Designing a nanobody against a Pseudomonadota ABM domain

The target is an ABM domain-containing protein from Pseudomonadota, and the sequence used here may be one domain of a longer protein.

Target sequence: MIKTVEAFTYKLAVGTVPSAFVAANGKVNEWLKKQPGFLKRELSQLEDDSWLDIAHWKSAAEAKQAGEKFMTELSDCECMSMIDPDSNKMSHGELHLAI

The site spans helices, neighboring strands and connecting loops, and mixes hydrophobic side chains with polar and charged ones. The binder is a nanobody (VHH) of 119 residues, numbered sequentially along the chain rather than by an antibody scheme.

Starting binder sequence: QVQLAETGGGLVQPGGARTLSCAASESILLMVKMGWYRQAPGKPRELVAEITAGGRTNYGDSLKGRFTISRDNAANTVNLQMNNLAPEDTALYYCNAVRLRGPLLVRYWGQGTQVTVSS

Predicted complex (target, then binder):
Amino acid sequence: MIKTVEAFTYKLAVGTVPSAFVAANGKVNEWLKKQPGFLKRELSQLEDDSWLDIAHWKSAAEAKQAGEKFMTELSDCECMSMIDPDSNKMSHGELHLAI
Amino acid sequence: QVQLAETGGGLVQPGGARTLSCAASESILLMVKMGWYRQAPGKPRELVAEITAGGRTNYGDSLKGRFTISRDNAANTVNLQMNNLAPEDTALYYCNAVRLRGPLLVRYWGQGTQVTVSS
């Protein structure tokens, strides 16, 4: 099966300290580890201070199912309130090469 | 889609008080955050107050502690208590909600309710 990548880009809400944002991801990270098909997450701050947040899944179906549950299970996660909601973008893709 | 309905606007005298209420078409417990923005004629829309799902509040810089945001879970509303109103508080007040749609954050707006403080 071709693995699936979810790629998010976003900016943090004004006044949010980057290290505080990273620290606030514990609940999301523990939730992800329990999701069927979850492989890994990579969270990076880019040079323009935007963030690149990439999750890897065994399949598109598993990524989609996790996304549908996210809203009911993680709405109260502090890190969600730290993201500028007008800046976030998301794409799904097929993983064709990894080394 | 989340629909938001504001009530409680109207004309008020300087020094007066008013409570705005925002009813949501979905449970407010599902919102990442909800809040109030305002826009006076010729000015950009600005944050007045917001409250997160966890109950943390944030207020616009120039409100001097006159405004309080709260949730009423039983009524499924988010309320803004405004005290000691002045002519500069005259604006169209919009309810706002941020909700997850899958893993993506989406912002929703109400139609707004006018608050007019007569001089």
């Amino acid at each position: 099966m071709i693995k699936t990548v979810e790629a998010f880009t976003y900016k943090l809400a004004v006044g949010t300290v980057p290290s505080a944002f990273v620290a606030a991801n514990g609940k999301v990270n523990e939730w992800l580890k329990k999701q069927p098909g979850f492989l890994k997450r990579e969270l990076s701050q880019l040079e323009d201070d935007s963030w690149l947040d990439i999750a890897h899944w065994k399949s598109a179906a598993e990524a989609k199912q996790a996304g549908e549950k996210f809203m009911t299970e993680l709405s109260d996660c502090e890190c969600m309130s730290m993201i500028d909601p007008d800046s976030n973008k998301m794409s799904h893709g097929e993983l064709h090469l990894a080394i | 889609q989340v629909q938001l309905a504001e009530t409680g606007g109207g004309l008020v005298q300087p020094g007066g008080a008013r409570t705005l209420s925002c009813a949501a078409s979905e449970s407010i417990l599902l919102m990442v955050k909800m809040g109030w923005y305002r826009q006076a004629p010729g000015k950009p829309r600005e944050l007045v107050a917001e409250i997160t799902a966890g109950g943390r509040t944030n207020y616009g810089d120039s409100l001097k502690g006159r405004f309080t945001i709260s949730r009423d879970n039983a009524a499924n509303t988010v309320n803004l208590q405004m005290n000691n109103l002045a002519p500069e508080d005259t604006a169209l007040y919009y309810c706002n909600a941020v909700r997850l749609r899958g893993p993506l954050l989406v912002r929703y707006w109400g139609q707004g309710t006018q608050v007019t403080v007569s001089s």

All structures and binding outcomes here are computational estimates, and none has been measured. Each candidate is made from, and compared with, the best design so far, called the reference. In the starting design, the binder's CDR1 and CDR2 lie against target S75, D76, E78, M80 and S81, while CDR3 reaches target F8, the helix carrying F70 and M71, and the stretch from I83 to M90.

The first candidate, R56→K + R107→Q, is predicted to bind far worse. In the reference, binder R56 in CDR2 rests on target E78, and R107 in CDR3 lies against target P85 and forms a salt bridge with D86. The candidate cannot be placed on the target with confidence, so its contacts are unknown. Lysine keeps a positive charge whereas glutamine does not, making loss of the salt bridge a plausible cause, though the mutations are not separated.

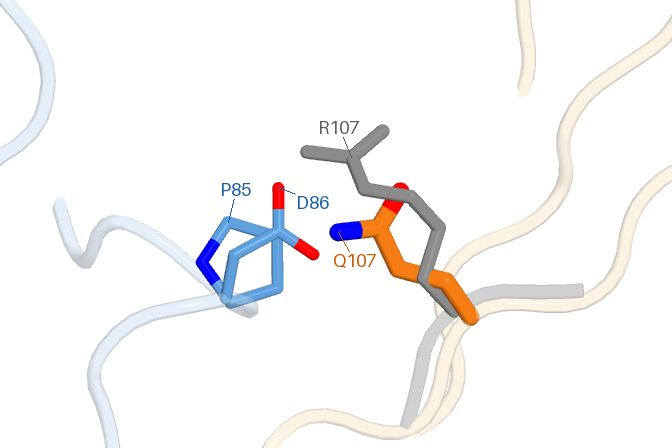
R107→Q laid onto the reference pose beside target P85 and D86, with the old side chain gray, the new one orange and target residues blue. Each close-up shows one of several predicted models, with close polar atoms joined by dashes; some don't hold up in repeat predictions, and the text doesn't count them.

P103→R is computed to be strongly unfavorable. Binder P103 in CDR3 sits against target F8, G67 and M90, and with arginine there no reliable pose emerges. A compact ring that restricts the backbone gives way to a long, flexible, charged side chain, but there are no new contacts to show why this matters in this design.

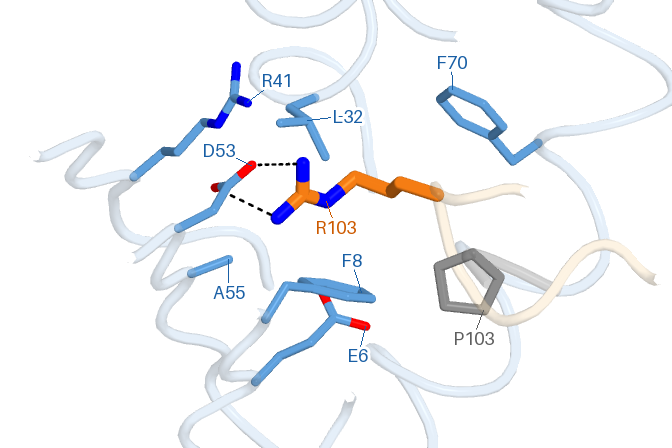
P103→R with target E6, F8, L32, R41, D53, A55 and F70.

For L104→R + L105→V, the predicted effect is large and negative. Binder L104 lies against target N88 and K89, while L105 covers I83 and P85 and hydrogen bonds to N88 through the backbone. Again the complex is too uncertain to read. Arginine may be unwelcome near target K89, or the shorter, branched valine may fit poorly.

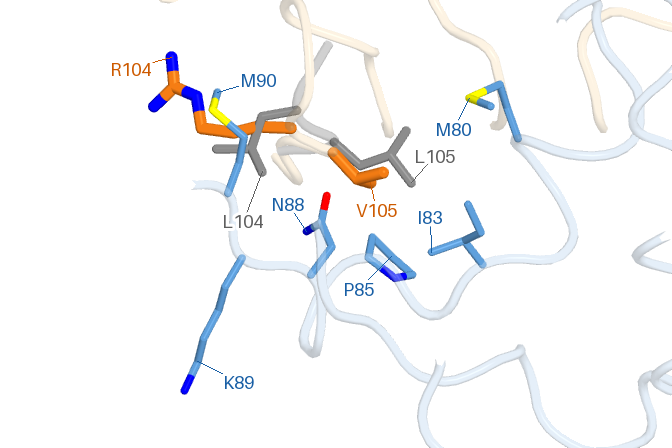
L104→R + L105→V laid onto the reference pose, with target M80, I83, P85, N88, K89 and M90.

L105→P is expected to help. Proline keeps the contact with target I83 and the backbone hydrogen bond to N88, but gives up P85. Elsewhere, binder R99 gains a hydrogen bond to the backbone of target M71, binder L100 reaches S75, and binder P103 exchanges G67 for F70. Binder T52 loses its packing with target S81, as does binder L104 with K89. Since the gains lie away from the mutation, proline probably acts by holding CDR3 in a suitable shape. This candidate becomes the reference.

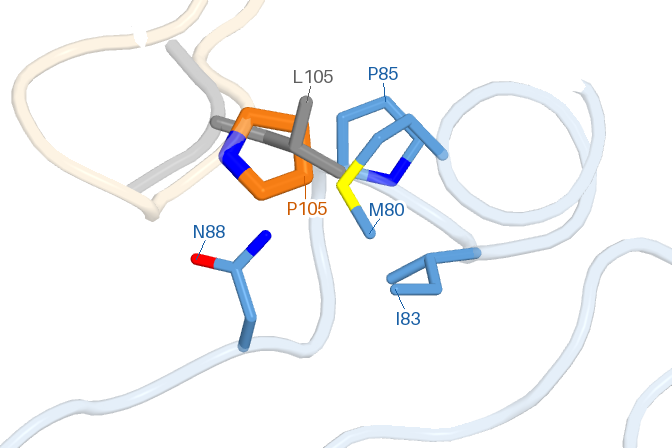
L105→P with target M80, I83, P85 and N88.

A53→N + V106→K gives a better predicted binder. In CDR2, alanine touches target D76, and the larger, polar asparagine touches both S75 and D76, a reasonable match for this polar loop. Binder position 106 only grazes target P85 with either side chain. The backbone hydrogen bond between binder L30 and target S75 is present again, binder L104 reaches F8, and binder P105 settles on P85, while binder L100 leaves S75. The gain cannot be assigned to one mutation, and both are carried into the new reference.

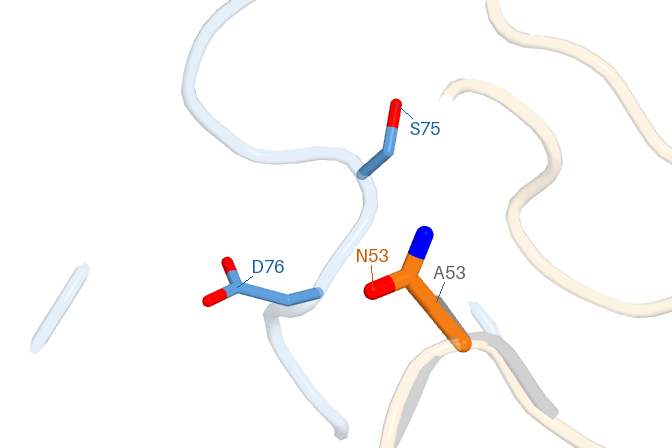
A53→N with target S75 and D76.

L30→F + G102→T is expected to hurt. In CDR1, phenylalanine retains the backbone hydrogen bond to target S75 and adds contact with T72. In CDR3, the glycine only brushes target G67, F70 and M71, whereas threonine rests on M90. Binder L104 in turn loses target M90 and gains Y10. The added contacts do not explain the decline, although replacing glycine could strain the loop.

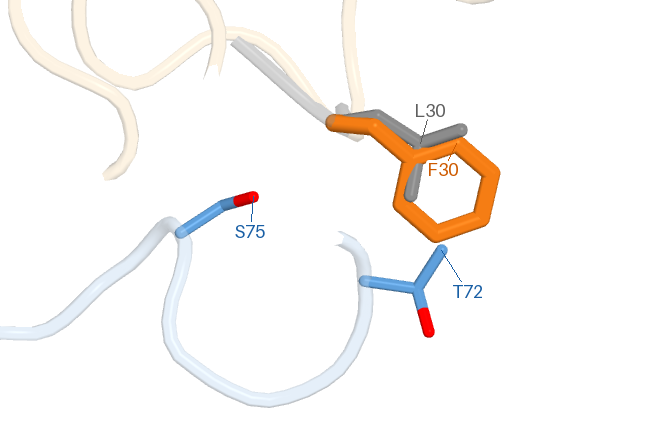
L30→F with target T72 and S75.

With V32→I + R101→V, the design is predicted to bind worse. Binder V32 in CDR1 rests on target M80 and S81, and isoleucine shifts to S75 and M80. Binder position 101 stays at the margin of target M71. The hydrogen bonds from binder L30 to target S75 and from binder R56 to target S81 both disappear. The extra bulk at position 32 may push this edge out of register, though an indirect effect from position 101 is possible.

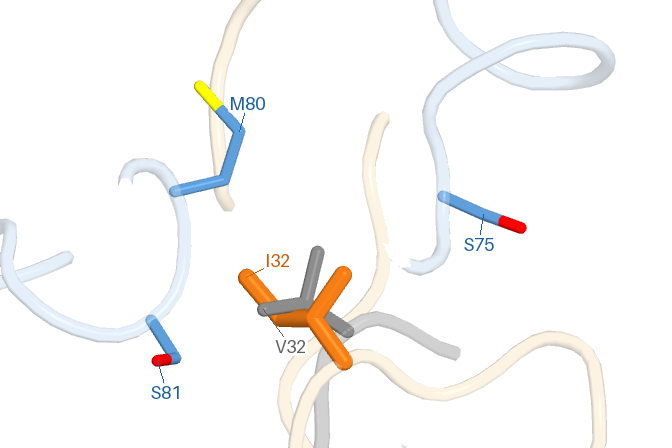
V32→I with target S75, M80 and S81.

T52→G + P105→R is a much poorer predicted binder, with no dependable pose. Binder T52 has only glancing contact with target E78 and S81, whereas P105 sits on I83 and P85 and hydrogen bonds to N88 through the backbone. Arginine removes the ring's constraint and brings charge to a nonpolar patch, which is a likely cost. Glycine may also loosen CDR2.

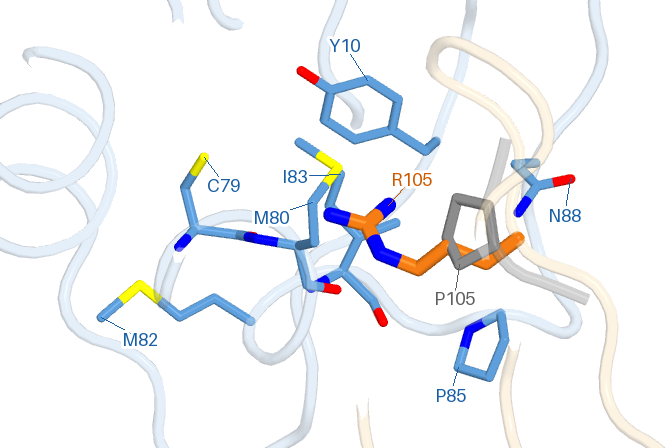
P105→R laid onto the reference pose, with target Y10, C79, M80, M82, I83, P85 and N88.

R56→K + P103→Y leaves predicted binding about the same. Binder R56 has a salt bridge with target E78 and a hydrogen bond to S81 in the reference, while lysine hardly reaches E78. At binder position 103, tyrosine keeps target F8 and F70, drops M90, adds E6, A66 and G67, and hydrogen bonds to the backbone of A63 and G67. A gain here may offset a loss in CDR2, or both may be near neutral. There is evidently room for a large side chain at 103, but the reference stays unchanged.

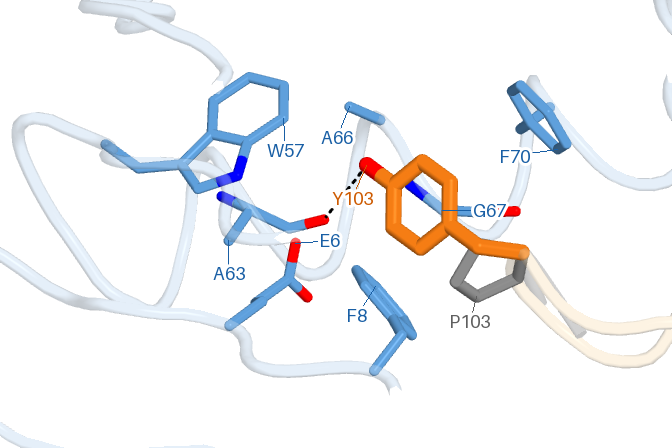
P103→Y with target E6, F8, W57, A63, A66, G67 and F70.

The predicted effect of L30→D + R101→I is strongly negative. Aspartate at binder position 30 holds no lasting target contact, so the backbone hydrogen bond to S75 is gone. Isoleucine at 101, like arginine, only skims target M71. Binder N53 loses target S75 and binder P105 loses P85, while binder L100 picks up S75. A negative charge may be ill suited to the loop carrying target D76 and E78, but neither mutation is tested alone.

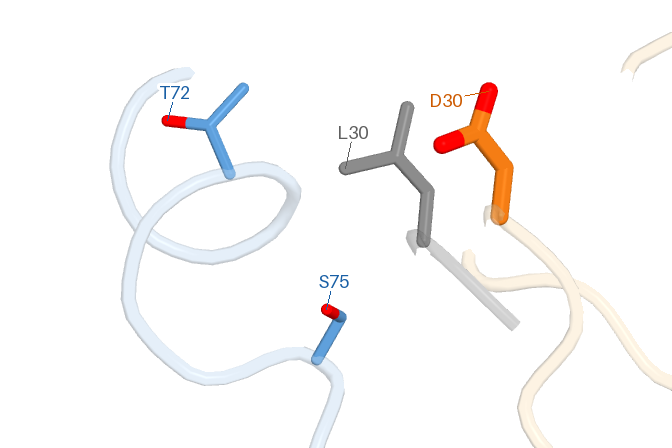
L30→D with target T72 and S75.

R101→D + P103→R is computed to be favorable. Binder R103 keeps proline's contacts with target F8 and F70, exchanges M90 for L32, and forms a salt bridge with E6, despite the like charge of target R41 nearby. Its long aliphatic stem and charged tip suit a hydrophobic recess with an acid in reach. Binder D101 only brushes target M71 and M90. Binder L104 gains target Y10, and binder R56 loses its hydrogen bond to S81.

P103→R alone was strongly unfavorable in the starting design, so its value appears to depend on context. P105 may prepare the loop, or D101 may balance its added charge, but these possibilities and the other intervening mutations are not separated. Both mutations enter the reference.

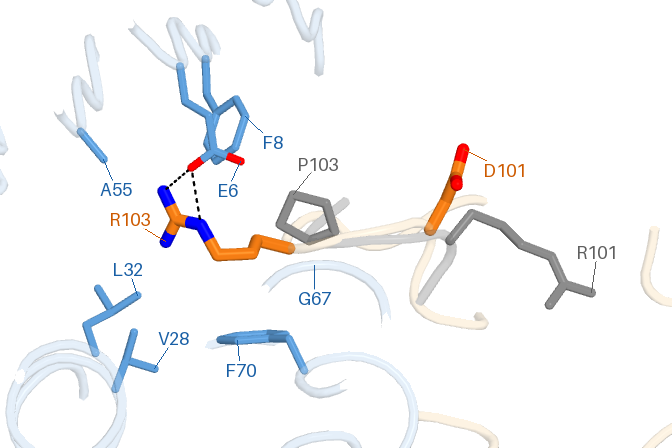
R101→D + P103→R with target E6, F8, V28, L32, A55, G67 and F70.

N53→M + P105→S is expected to hurt considerably. Methionine touches target S75 in place of asparagine's contact with D76. Serine keeps the backbone hydrogen bond to target N88 but loses the packing on I83 and P85, and binder R99 no longer hydrogen bonds to target M71. This fits a role for proline in both nonpolar contact and loop shape, although the CDR2 mutation may share the cost.

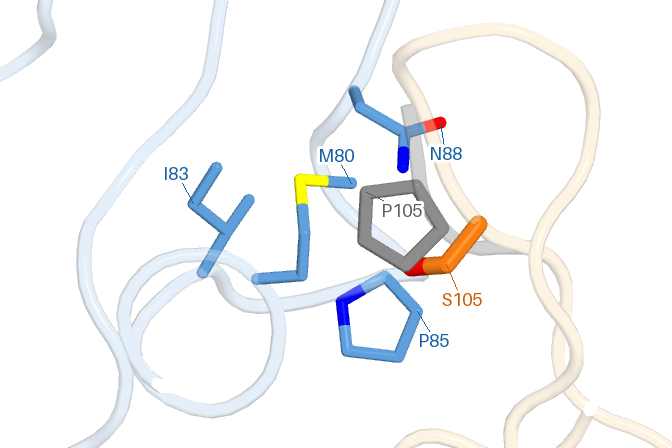
P105→S with target M80, I83, P85 and N88.

L100→F + R107→F is predicted to bind much worse. Binder L100 nestles among target F70, M71 and M80, and R107 pairs with D86 while resting on P85. No convincing pose is found for the candidate. A rigid aromatic ring may be too bulky at 100, and at 107 it cannot form a salt bridge. Both candidates that replace R107 lose their pose, though each carries another mutation.

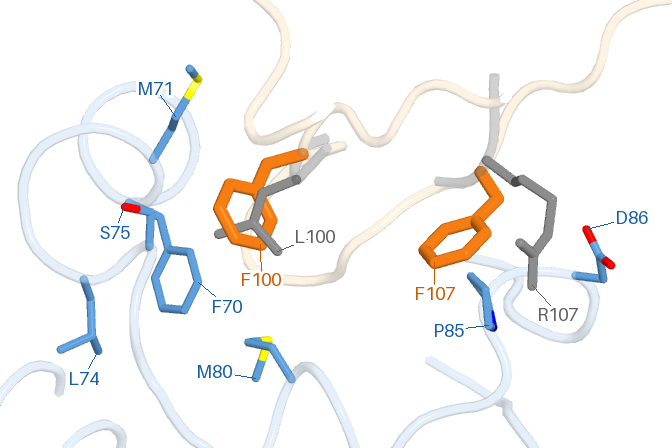
L100→F + R107→F with target F70, M71, L74, S75, M80, P85 and D86.

R103→S + P105→L makes a far poorer predicted binder. Serine retains only target F8, losing L32, F70 and the salt bridge with E6. Leucine preserves proline's contacts with target I83, P85 and N88. However, binder R99 loses its hydrogen bond to target M71, and binder L104 moves from F8 and Y10 toward K89, while binder L30 gains T72. An emptier recess and a less constrained loop probably both contribute.

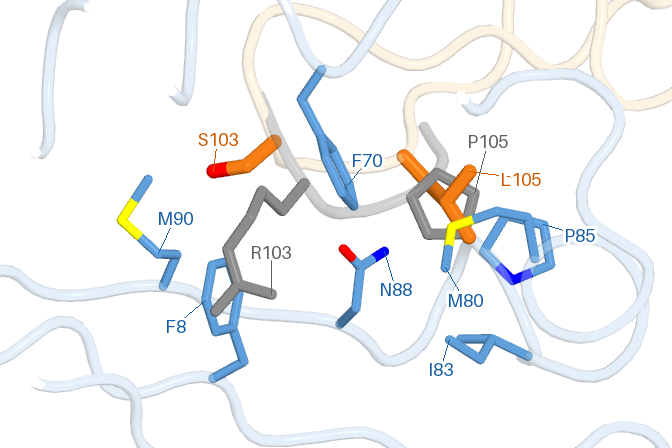
R103→S + P105→L with target F8, F70, M80, I83, P85, N88 and M90.

V98→M + L104→W is computed to be highly unfavorable. Binder position 98 touches target P85 with either residue. Binder L104 lies against target F8, Y10, N88 and M90. Tryptophan keeps F8 and Y10, leaves M90, reaches V28, C79, M80 and I83, and forms a hydrogen bond to D53 and a backbone one to N88. These richer contacts do not account for the result. Binder R99 loses its hydrogen bond to target M71, suggesting that the larger side chains displace the loop.

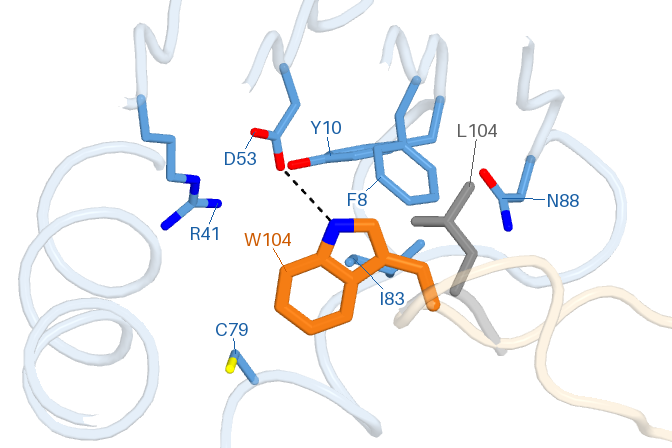
L104→W with target F8, Y10, R41, D53, C79, I83 and N88.

N53→G + R103→T has a large negative predicted effect. Glycine gives up the contact with target D76. Threonine still touches target F8 and F70 but loses L32 and the salt bridge with E6, and the hydrogen bond from binder R99 to target M71 is again absent. As with serine, a short side chain seems unable to replace arginine's reach, though the loss in CDR2 may also count.

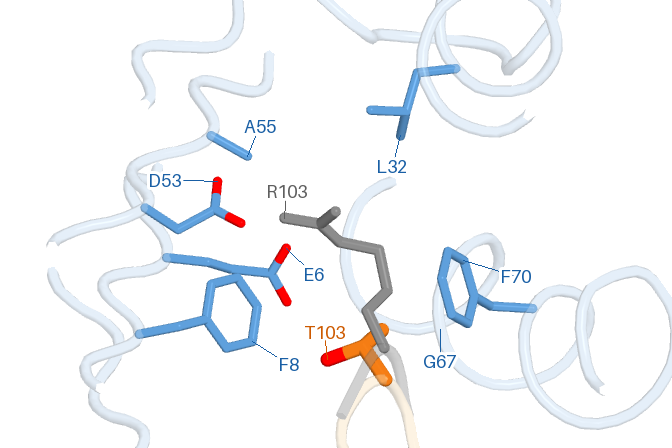
R103→T with target E6, F8, L32, D53, A55, G67 and F70.

The best design overall is the reference established by R101→D + P103→R. Relative to the start, it carries A53→N + R101→D + P103→R + L105→P + V106→K. It is predicted to bind far better than the starting design, with moderate confidence in the modelled interface.

Final binder sequence: QVQLAETGGGLVQPGGARTLSCAASESILLMVKMGWYRQAPGKPRELVAEITNGGRTNYGDSLKGRFTISRDNAANTVNLQMNNLAPEDTALYYCNAVRLDGRLPKRYWGQGTQVTVSS

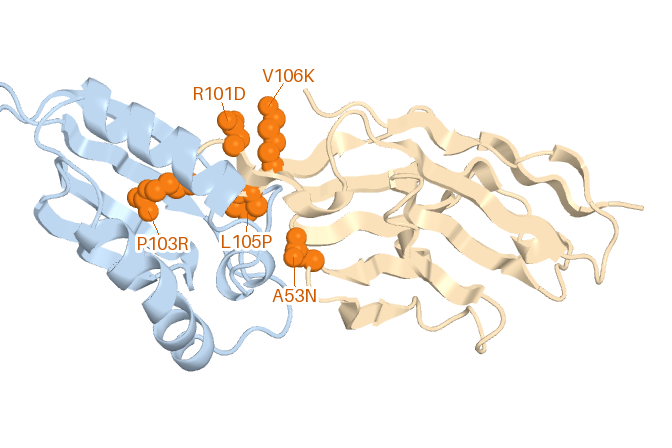
The whole final complex, with the target pale blue, the binder pale orange and side chains that differ from the start as orange spheres.

The predictions favor an interface carried mainly by CDR3. Proline at binder position 105, against target I83 and P85, has the clearest support because it helps as a lone mutation. In that setting, and alongside binder D101, position 103 favors arginine, which crosses target F8, L32 and F70 to reach E6. The preferred design keeps leucine at 100 against target F70, M71 and M80, and leucine at 104 against target F8, Y10, N88 and M90. Binder V98 rests on target P85, binder R107 pairs with target D86, and binder R99 hydrogen bonds to the backbone of target M71, a bond missing from several much poorer candidates. At the edge, the predictions favor a compact valine at binder position 32 against target M80 and S81, and a polar asparagine at 53 beside target D76.

The predictions disfavor designs with bulky aromatics at binder positions 100 or 104, serine or threonine at 103, aspartate at 30, no positive charge at 107, or no proline at 105. Most of these warnings come from paired mutations, so they are firmer for the combinations than for any one residue. Added contacts alone do not make a better predicted binder, and the favored side chains appear to be those that fit while leaving the rest of CDR3 in place.